# Designing a minibinder along the strands of deoxycytidine deaminase

A phenylalanine sits on a strand of deoxycytidine deaminase, surrounded by side chains from an 88-residue minibinder. The binder pairs backbones with that strand, lays its sheet over nearby hydrophobic residues and trails its tail across the target. All structures and outcomes here are computed, and none has been checked at the bench.

Target sequence: MILTGSEIRKQRALNTIQISPFCEKQVNPNSYNYRLGPTLKVFDEKASEFFIIEIPEEGYILEPHKMYLGHTMEVLGSDIYAMRLIGRSSLGRYGLFLQVSADLGHTTSCHQWTLELVATQPIRLYSNMIIGQISFWNNFGDISCFGKTFANFNTPTEGYR

Starting binder: KKIIKKIIKKAFRTIKISLKKLNKNSKNSPSYRIIVVPLLATKDGTNLFFQFVAILEKKDDKFFIVGIDVSTYKADDIILPKDDDDDW

Co-folded model of the target and the binder:
Amino acid sequence: MILTGSEIRKQRALNTIQISPFCEKQVNPNSYNYRLGPTLKVFDEKASEFFIIEIPEEGYILEPHKMYLGHTMEVLGSDIYAMRLIGRSSLGRYGLFLQVSADLGHTTSCHQWTLELVATQPIRLYSNMIIGQISFWNNFGDISCFGKTFANFNTPTEGYR
Amino acid sequence: KKIIKKIIKKAFRTIKISLKKLNKNSKNSPSYRIIVVPLLATKDGTNLFFQFVAILEKKDDKFFIVGIDVSTYKADDIILPKDDDDDW
Repeated sequence: MILTGSEIRKQRALNTIQISPFCEKQVNPNSYNYRLGPTLKVFDEKASEFFIIEIPEEGYILEPHKMYLGHTMEVLGSDIYAMRLIGRSSLGRYGLFLQVSADLGHTTSCHQWTLELVATQPIRLYSNMIIGQISFWNNFGDISCFGKTFANFNTPTEGYR
Repeated sequence: KKIIKKIIKKAFRTIKISLKKLNKNSKNSPSYRIIVVPLLATKDGTNLFFQFVAILEKKDDKFFIVGIDVSTYKADDIILPKDDDDDW
């Protein structure tokens, strides 16, 4: 089951959800809006390497049909909830697509997330803009954490849902 | 024409300054970087946005320009996302 915004606030206060930095205004009915970090990477075919772009104060205009790698400003994670990272609906309608094939956040992950960004038309991005949203989900069954299983994850004594 | 020459001159000056700054602390920097210089100009009542890109590679702990590119946009043709509290 998906957590509501009120449950995200509660579980963050209990340290079972990590969102840092946290802004109360960024909580939605079923997600948290995350912000774009200050750097992008773009693949250069000539060098066969990713080049690092520091996003200028005036913003950076994405070249259409080119993949960029960004990252979340926030550290996002949970030891007990599964996560999904997707774009904002308004940006998707402008042709900015985010995490199309890699939106699952595994339970126990906690870090700044890599964002796959592709635009179909010129779109100006700014560091620290709201760029996507993360939702949190109750697990069913035992959780394997990088080769370990939480044997009592689904018992009635845990705060899991 | 005159406006374009001024924009190019300003872009190259800014790229040069940014390159010097990068080279002061280049030893631990990633080897593949891009300097972005955004410049705005108005021509005949039309707002133009110039995005200059200097492509850099590091050799012997020093960055060198290996390419320069520019994209020009009418300001009205660029999608400017709104930061709306009711959007998710």

Each candidate makes swaps in the incumbent, the best binder so far, and is compared with it.

## The strand around target F51

How do P to S at position 30, Y to F at 32, Q to G at 51 and Y to F at 73 change binding?

Prediction: They erode it sharply, leaving no reliable pose. In the incumbent, P30 and Y32 lie against the target's F51–I52 stretch, while binder Q51 and Y73 meet target I61. Glycine removes a side-chain hydrogen bond and tends to destabilize strands, but no swap can be singled out.

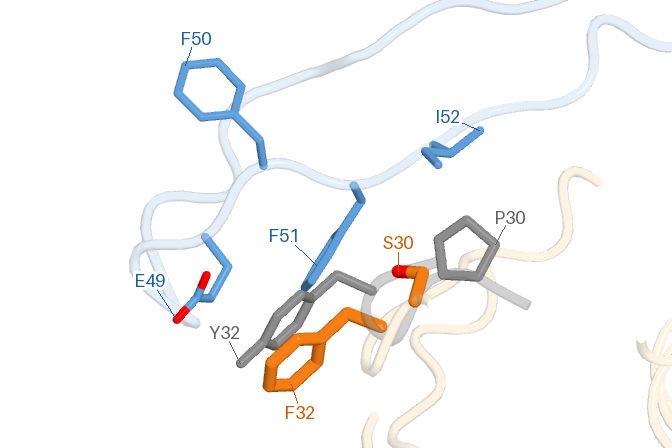
Y to F at 32 and P to S at 30 near target E49, F51 and I52, with old side chains gray, new ones orange and target residues blue. The close-ups each come from a single predicted structure, whose polar contacts are dashed; the text goes by what most predictions agree on, which may be fewer bonds.

What is the binding outcome of R to T at position 33?

Prediction: A reduction. Binder R33 forms a salt bridge with target E54, which threonine cannot. T33 instead takes over binder I34's backbone hydrogen bond to target I52, suggesting that the strand slips out of register.

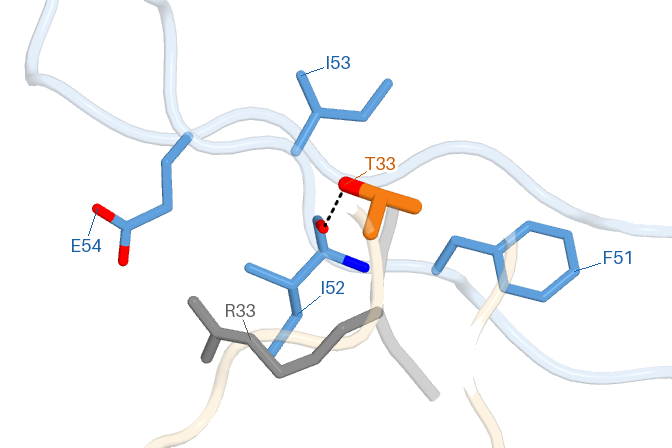
R to T at 33 beside target F51, I52 and E54.

Could you say whether Y to F at position 32, D to K at 87 and W to Q at 88 tend to improve or spoil binding?

Prediction: They tend to spoil it. The pose shifts, and binder F32 moves from target E49 and F51 to I52 and E54, losing its backbone pairing. Both tail positions let go, and a lysine cannot replace the salt bridge from binder D87 to target R88. Either region could be responsible.

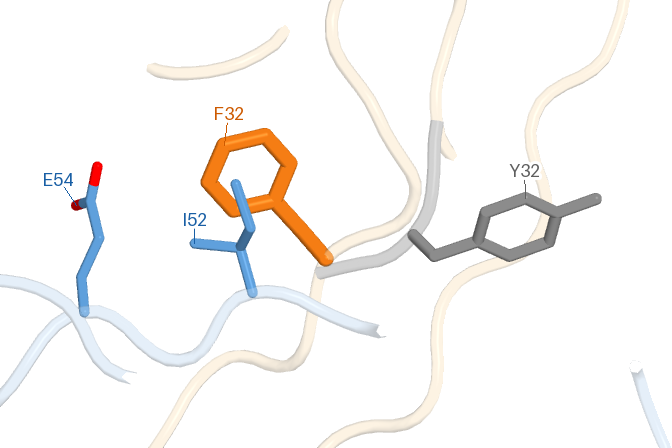
Y to F at 32 near target I52 and E54, with the old binder laid onto the new pose.

## The sheet over target Y60 and I61

Consider P to D at position 38, F to K at 49, Q to E at 51 and I to R at 55. Do they raise, lower or preserve binding?

Prediction: They lower it greatly, and no credible pose emerges. Charges replace neutral side chains that cover target P56, Y60, I61 and F51. Binder D38 may also be repelled by target E58, and binder K49 by target R124.

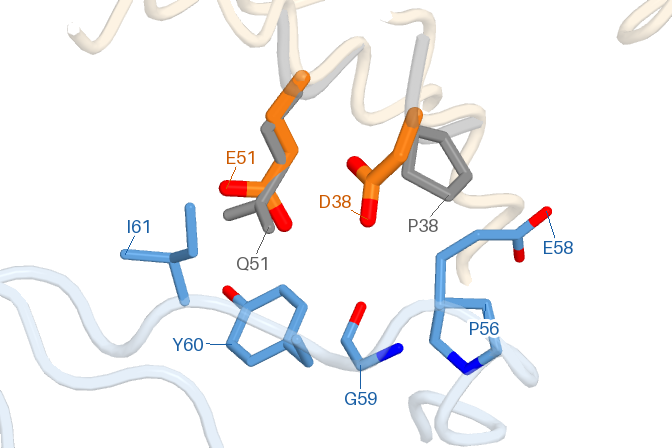
Q to E at 51 and P to D at 38, overlaid on the earlier pose near target P56, E58, Y60 and I61.

How do R to D at position 33, V to I at 36 and F to E at 49 change binding?

Prediction: They erode it. Binder I36 adds target I53 to its contacts, and binder E49 trades packing on target I61 for a salt bridge to R124. But D33, like threonine, loses the bridge to target E54 and pairs with I52, so the strand probably slips again.

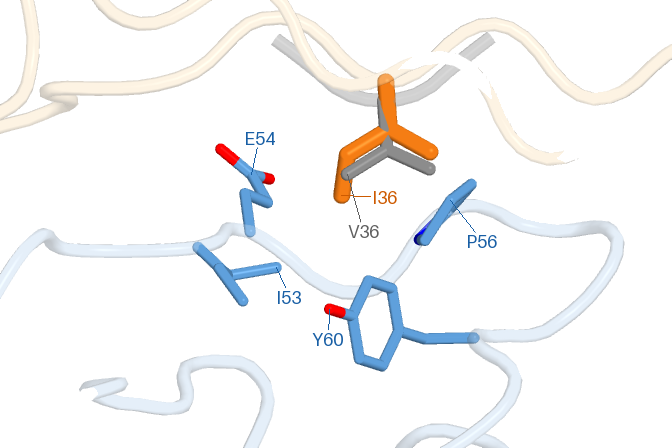
V to I at 36 among target I53, P56 and Y60.

What is the binding outcome of R to N at position 33, Q to G at 51 and I to L at 55?

Prediction: A large reduction, with no dependable pose. Leucine keeps a hydrophobic group available for target F51. The likelier causes are losing the bridge to target E54 and stripping the side chain that covers target Y60 and I61.

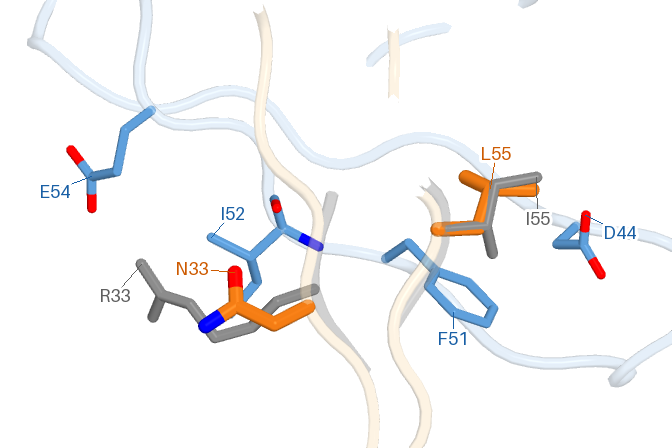
R to N at 33 and I to L at 55, overlaid on the earlier pose near target D44, F51 and E54.

## The tail and the borders of the sheet

Would you expect K to R at position 82 to improve or spoil binding?

Prediction: It tends to improve it, and R82 joins the incumbent. The binder's lysine only grazes target R88, whereas the arginine hydrogen-bonds to it through its own backbone. The tail may sit better, though this contact does not explain the side-chain preference.

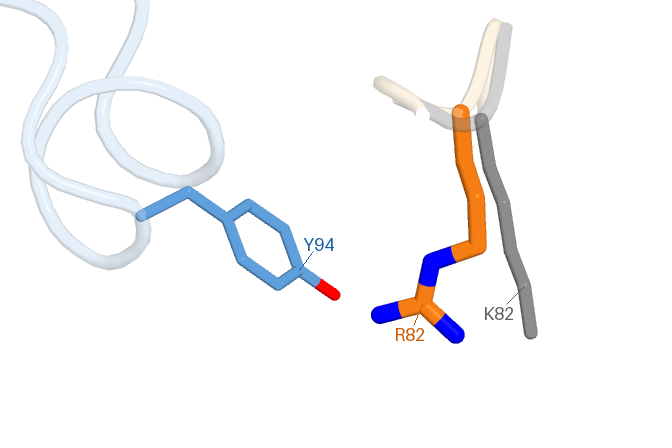
K to R at 82 with target Y94.

Consider Y to N at position 32, R to L at 33 and P to Y at 38. Do they raise, lower or preserve binding?

Prediction: They lower it steeply. Binder N32 gives up the backbone pairing and the packing on target F51. L33 moves onto target E49 and F51, abandoning E54, while binder Y38 fails to hold the proline's place on target P56 and E58. The strand appears displaced at both ends.

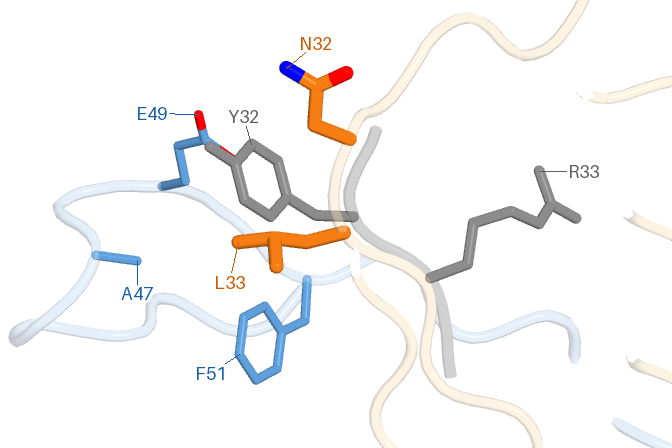
Y to N at 32 and R to L at 33 near target E49 and F51, with the old binder laid onto the new pose.

Briefly, how do L to Y at position 22, F to Y at 49 and I to K at 55 change binding?

Prediction: They boost it, and all are carried forward. Binder K55 still packs on target F51 and adds a salt bridge to D44, a plausible benefit of a long hydrocarbon chain with a charged tip. Binder Y49 stays on target R124 but loses I61 here, and helical Y22 just brushes target E54. Their separate shares are unknown.

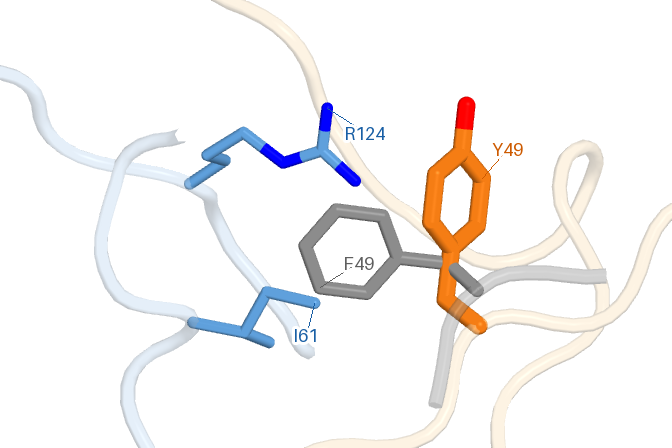
F to Y at 49 beside target I61 and R124.

What is the binding outcome of Y to L at position 32, V to Y at 36, L to D at 56 and E to L at 57?

Prediction: A severe reduction, without a trustworthy pose. Binder Y32 and E57 both lean on target F51, which L56 only skims. Tyrosine may be too bulky for the valine's place against target P56 and Y60, and aspartate may weaken the binder's strand.

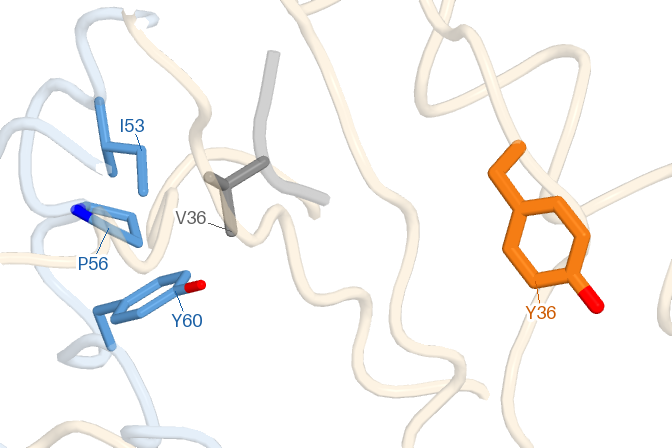
V to Y at 36, overlaid on the earlier pose near target I53, P56 and Y60.

## The loop along target R124

Could you say whether L to D at position 80 tends to improve or spoil binding?

Prediction: It seems to do neither, so the incumbent stays. Binder L80 packs on target R124, whereas aspartate forms a salt bridge with it and a hydrogen bond with Y126. The cost of shedding water from these polar groups may cancel the gain.

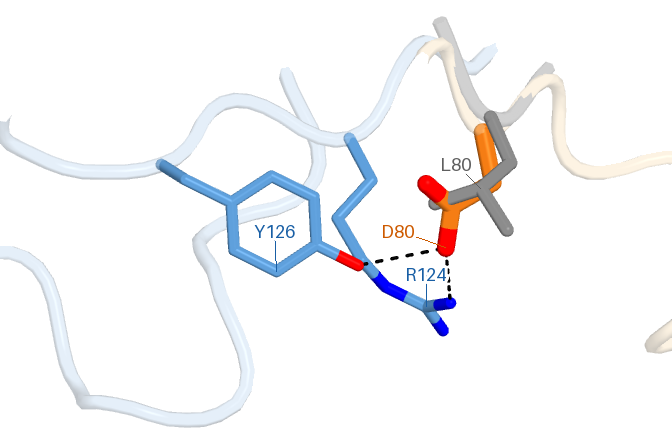
L to D at 80 beside target R124 and Y126.

Consider L to I at position 56, I to V at 78, L to D at 80 and D to L at 87. Do they raise, lower or preserve binding?

Prediction: They raise it, and this candidate becomes the incumbent. Binder D87 has no stable contact by this stage, while leucine finds a hydrophobic partner in target L91. Binder V78 adds target P122 to its contact with I61, and binder I56 remains marginal. D80 repeats its polar bonds, but it makes little difference alone, so the gain probably needs the other swaps.

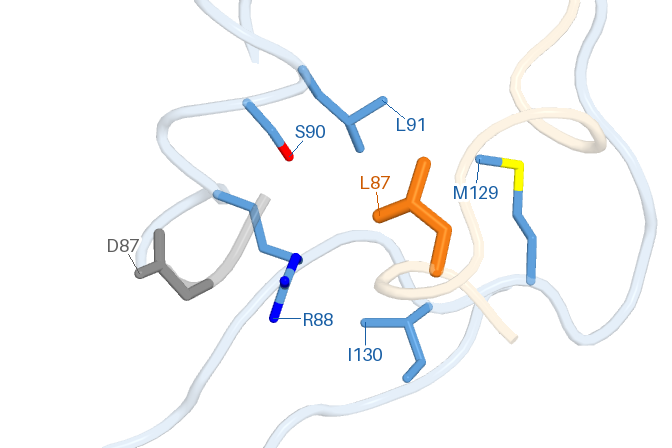
D to L at 87 near target R88, S90 and L91, with the old binder laid onto the new pose.

## The paired strand and its neighbors

How do P to L at position 30, R to W at 33 and Q to V at 51 change binding?

Prediction: They erode it badly. Binder L30 stays on target I52, but W33 can only rest against E54, without a salt bridge. Binder V51 loses target Y60 and the hydrogen bond to the backbone of I61. Hydrophobic contact seems a poor substitute for these polar bonds.

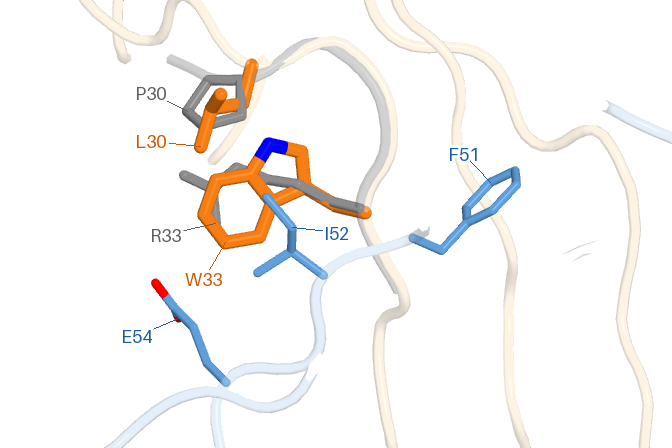
R to W at 33 and P to L at 30 near target F51, I52 and E54.

What is the binding outcome of V to A at position 36, Q to F at 51, K to L at 55 and P to E at 81?

Prediction: A large reduction. Binder A36, F51 and L55 keep their packing partners, but the hydrogen bond to target I61 and the bridge to D44 vanish. Binder E81 leaves target M129 for Y94. Once more, retained packing does not appear to compensate for lost polar bonds.

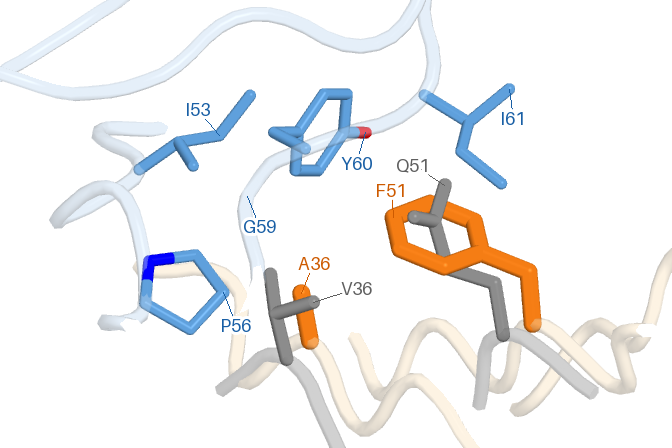
Q to F at 51 and V to A at 36 near target P56, Y60 and I61.

Would you expect I to M at position 34, D to E at 86 and L to V at 87 to improve or spoil binding?

Prediction: They seem to do neither, and none is kept. Binder M34 preserves the strand pairing and also reaches target V42. Binder E86 gains a bridge to target R93, while V87 trades packing on target L91 for a backbone bond to R88. Gains and losses may balance.

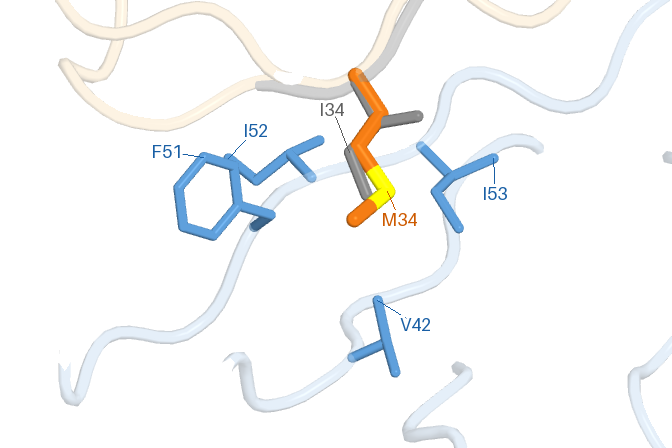
I to M at 34 among target V42, F51 and I53.

Consider Y to L at position 32, E to L at 57, V to E at 78 and R to Q at 82. Do they raise, lower or preserve binding?

Prediction: They lower it greatly, and the pose shifts. Binder L32 keeps the tyrosine's contacts, but L57 leaves target F51, E78 leaves target I61 and P122, and Q82 leaves target Y126. The damage probably comes from loosening several sites at once.

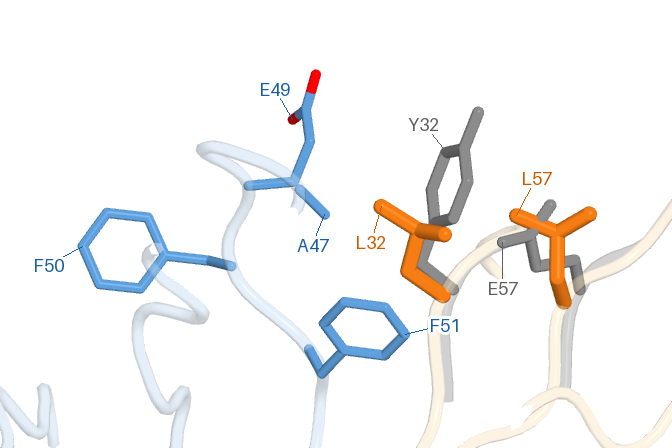
Y to L at 32 and E to L at 57 near target E49 and F51.

## What this target wants

The best design carries Y22, Y49, K55, I56, V78, D80, R82 and L87, and is predicted to bind far better than the start.

Final binder: KKIIKKIIKKAFRTIKISLKKYNKNSKNSPSYRIIVVPLLATKDGTNLYFQFVAKIEKKDDKFFIVGIDVSTYKADDVIDPRDDDDLW

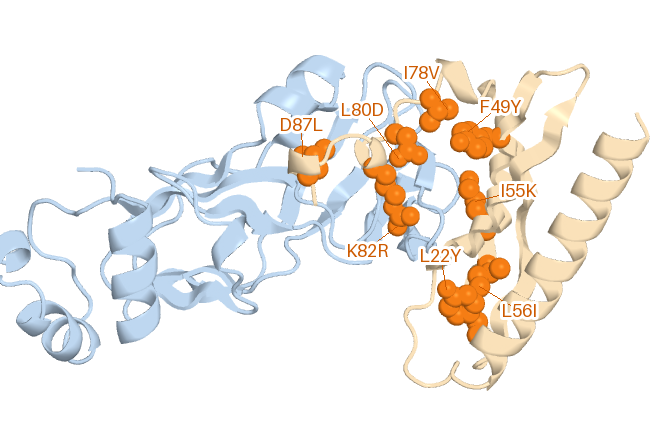
The final complex, with the target pale blue, the binder pale orange and side chains that differ from the start as orange spheres.

The predictions favor a binder strand held in register, with Y32 and a hydrophobic residue at 34 pairing with target I52 and covering F51. Polar anchors flank this packing: binder R33 reaches target E54, binder K55 reaches D44, and binder Q51 bonds to the backbone of I61. Of these, only R33 is tested by a lone swap.

They also favor compact nonpolar residues at binder 36 and 38 over target P56, and aromatics at 49 and 73 around target I61. In the tail, binder I79 pairs with the backbone of target P122 and R124. The preferred tail has a small hydrophobe at 78, proline at 81, arginine at 82 and leucine at 87, with aspartate tolerated at 80.

The modelled results argue against removing the polar anchors, putting glycine at binder 51, or scattering charges over the hydrophobic patch. An added salt bridge does not by itself guarantee better predicted binding.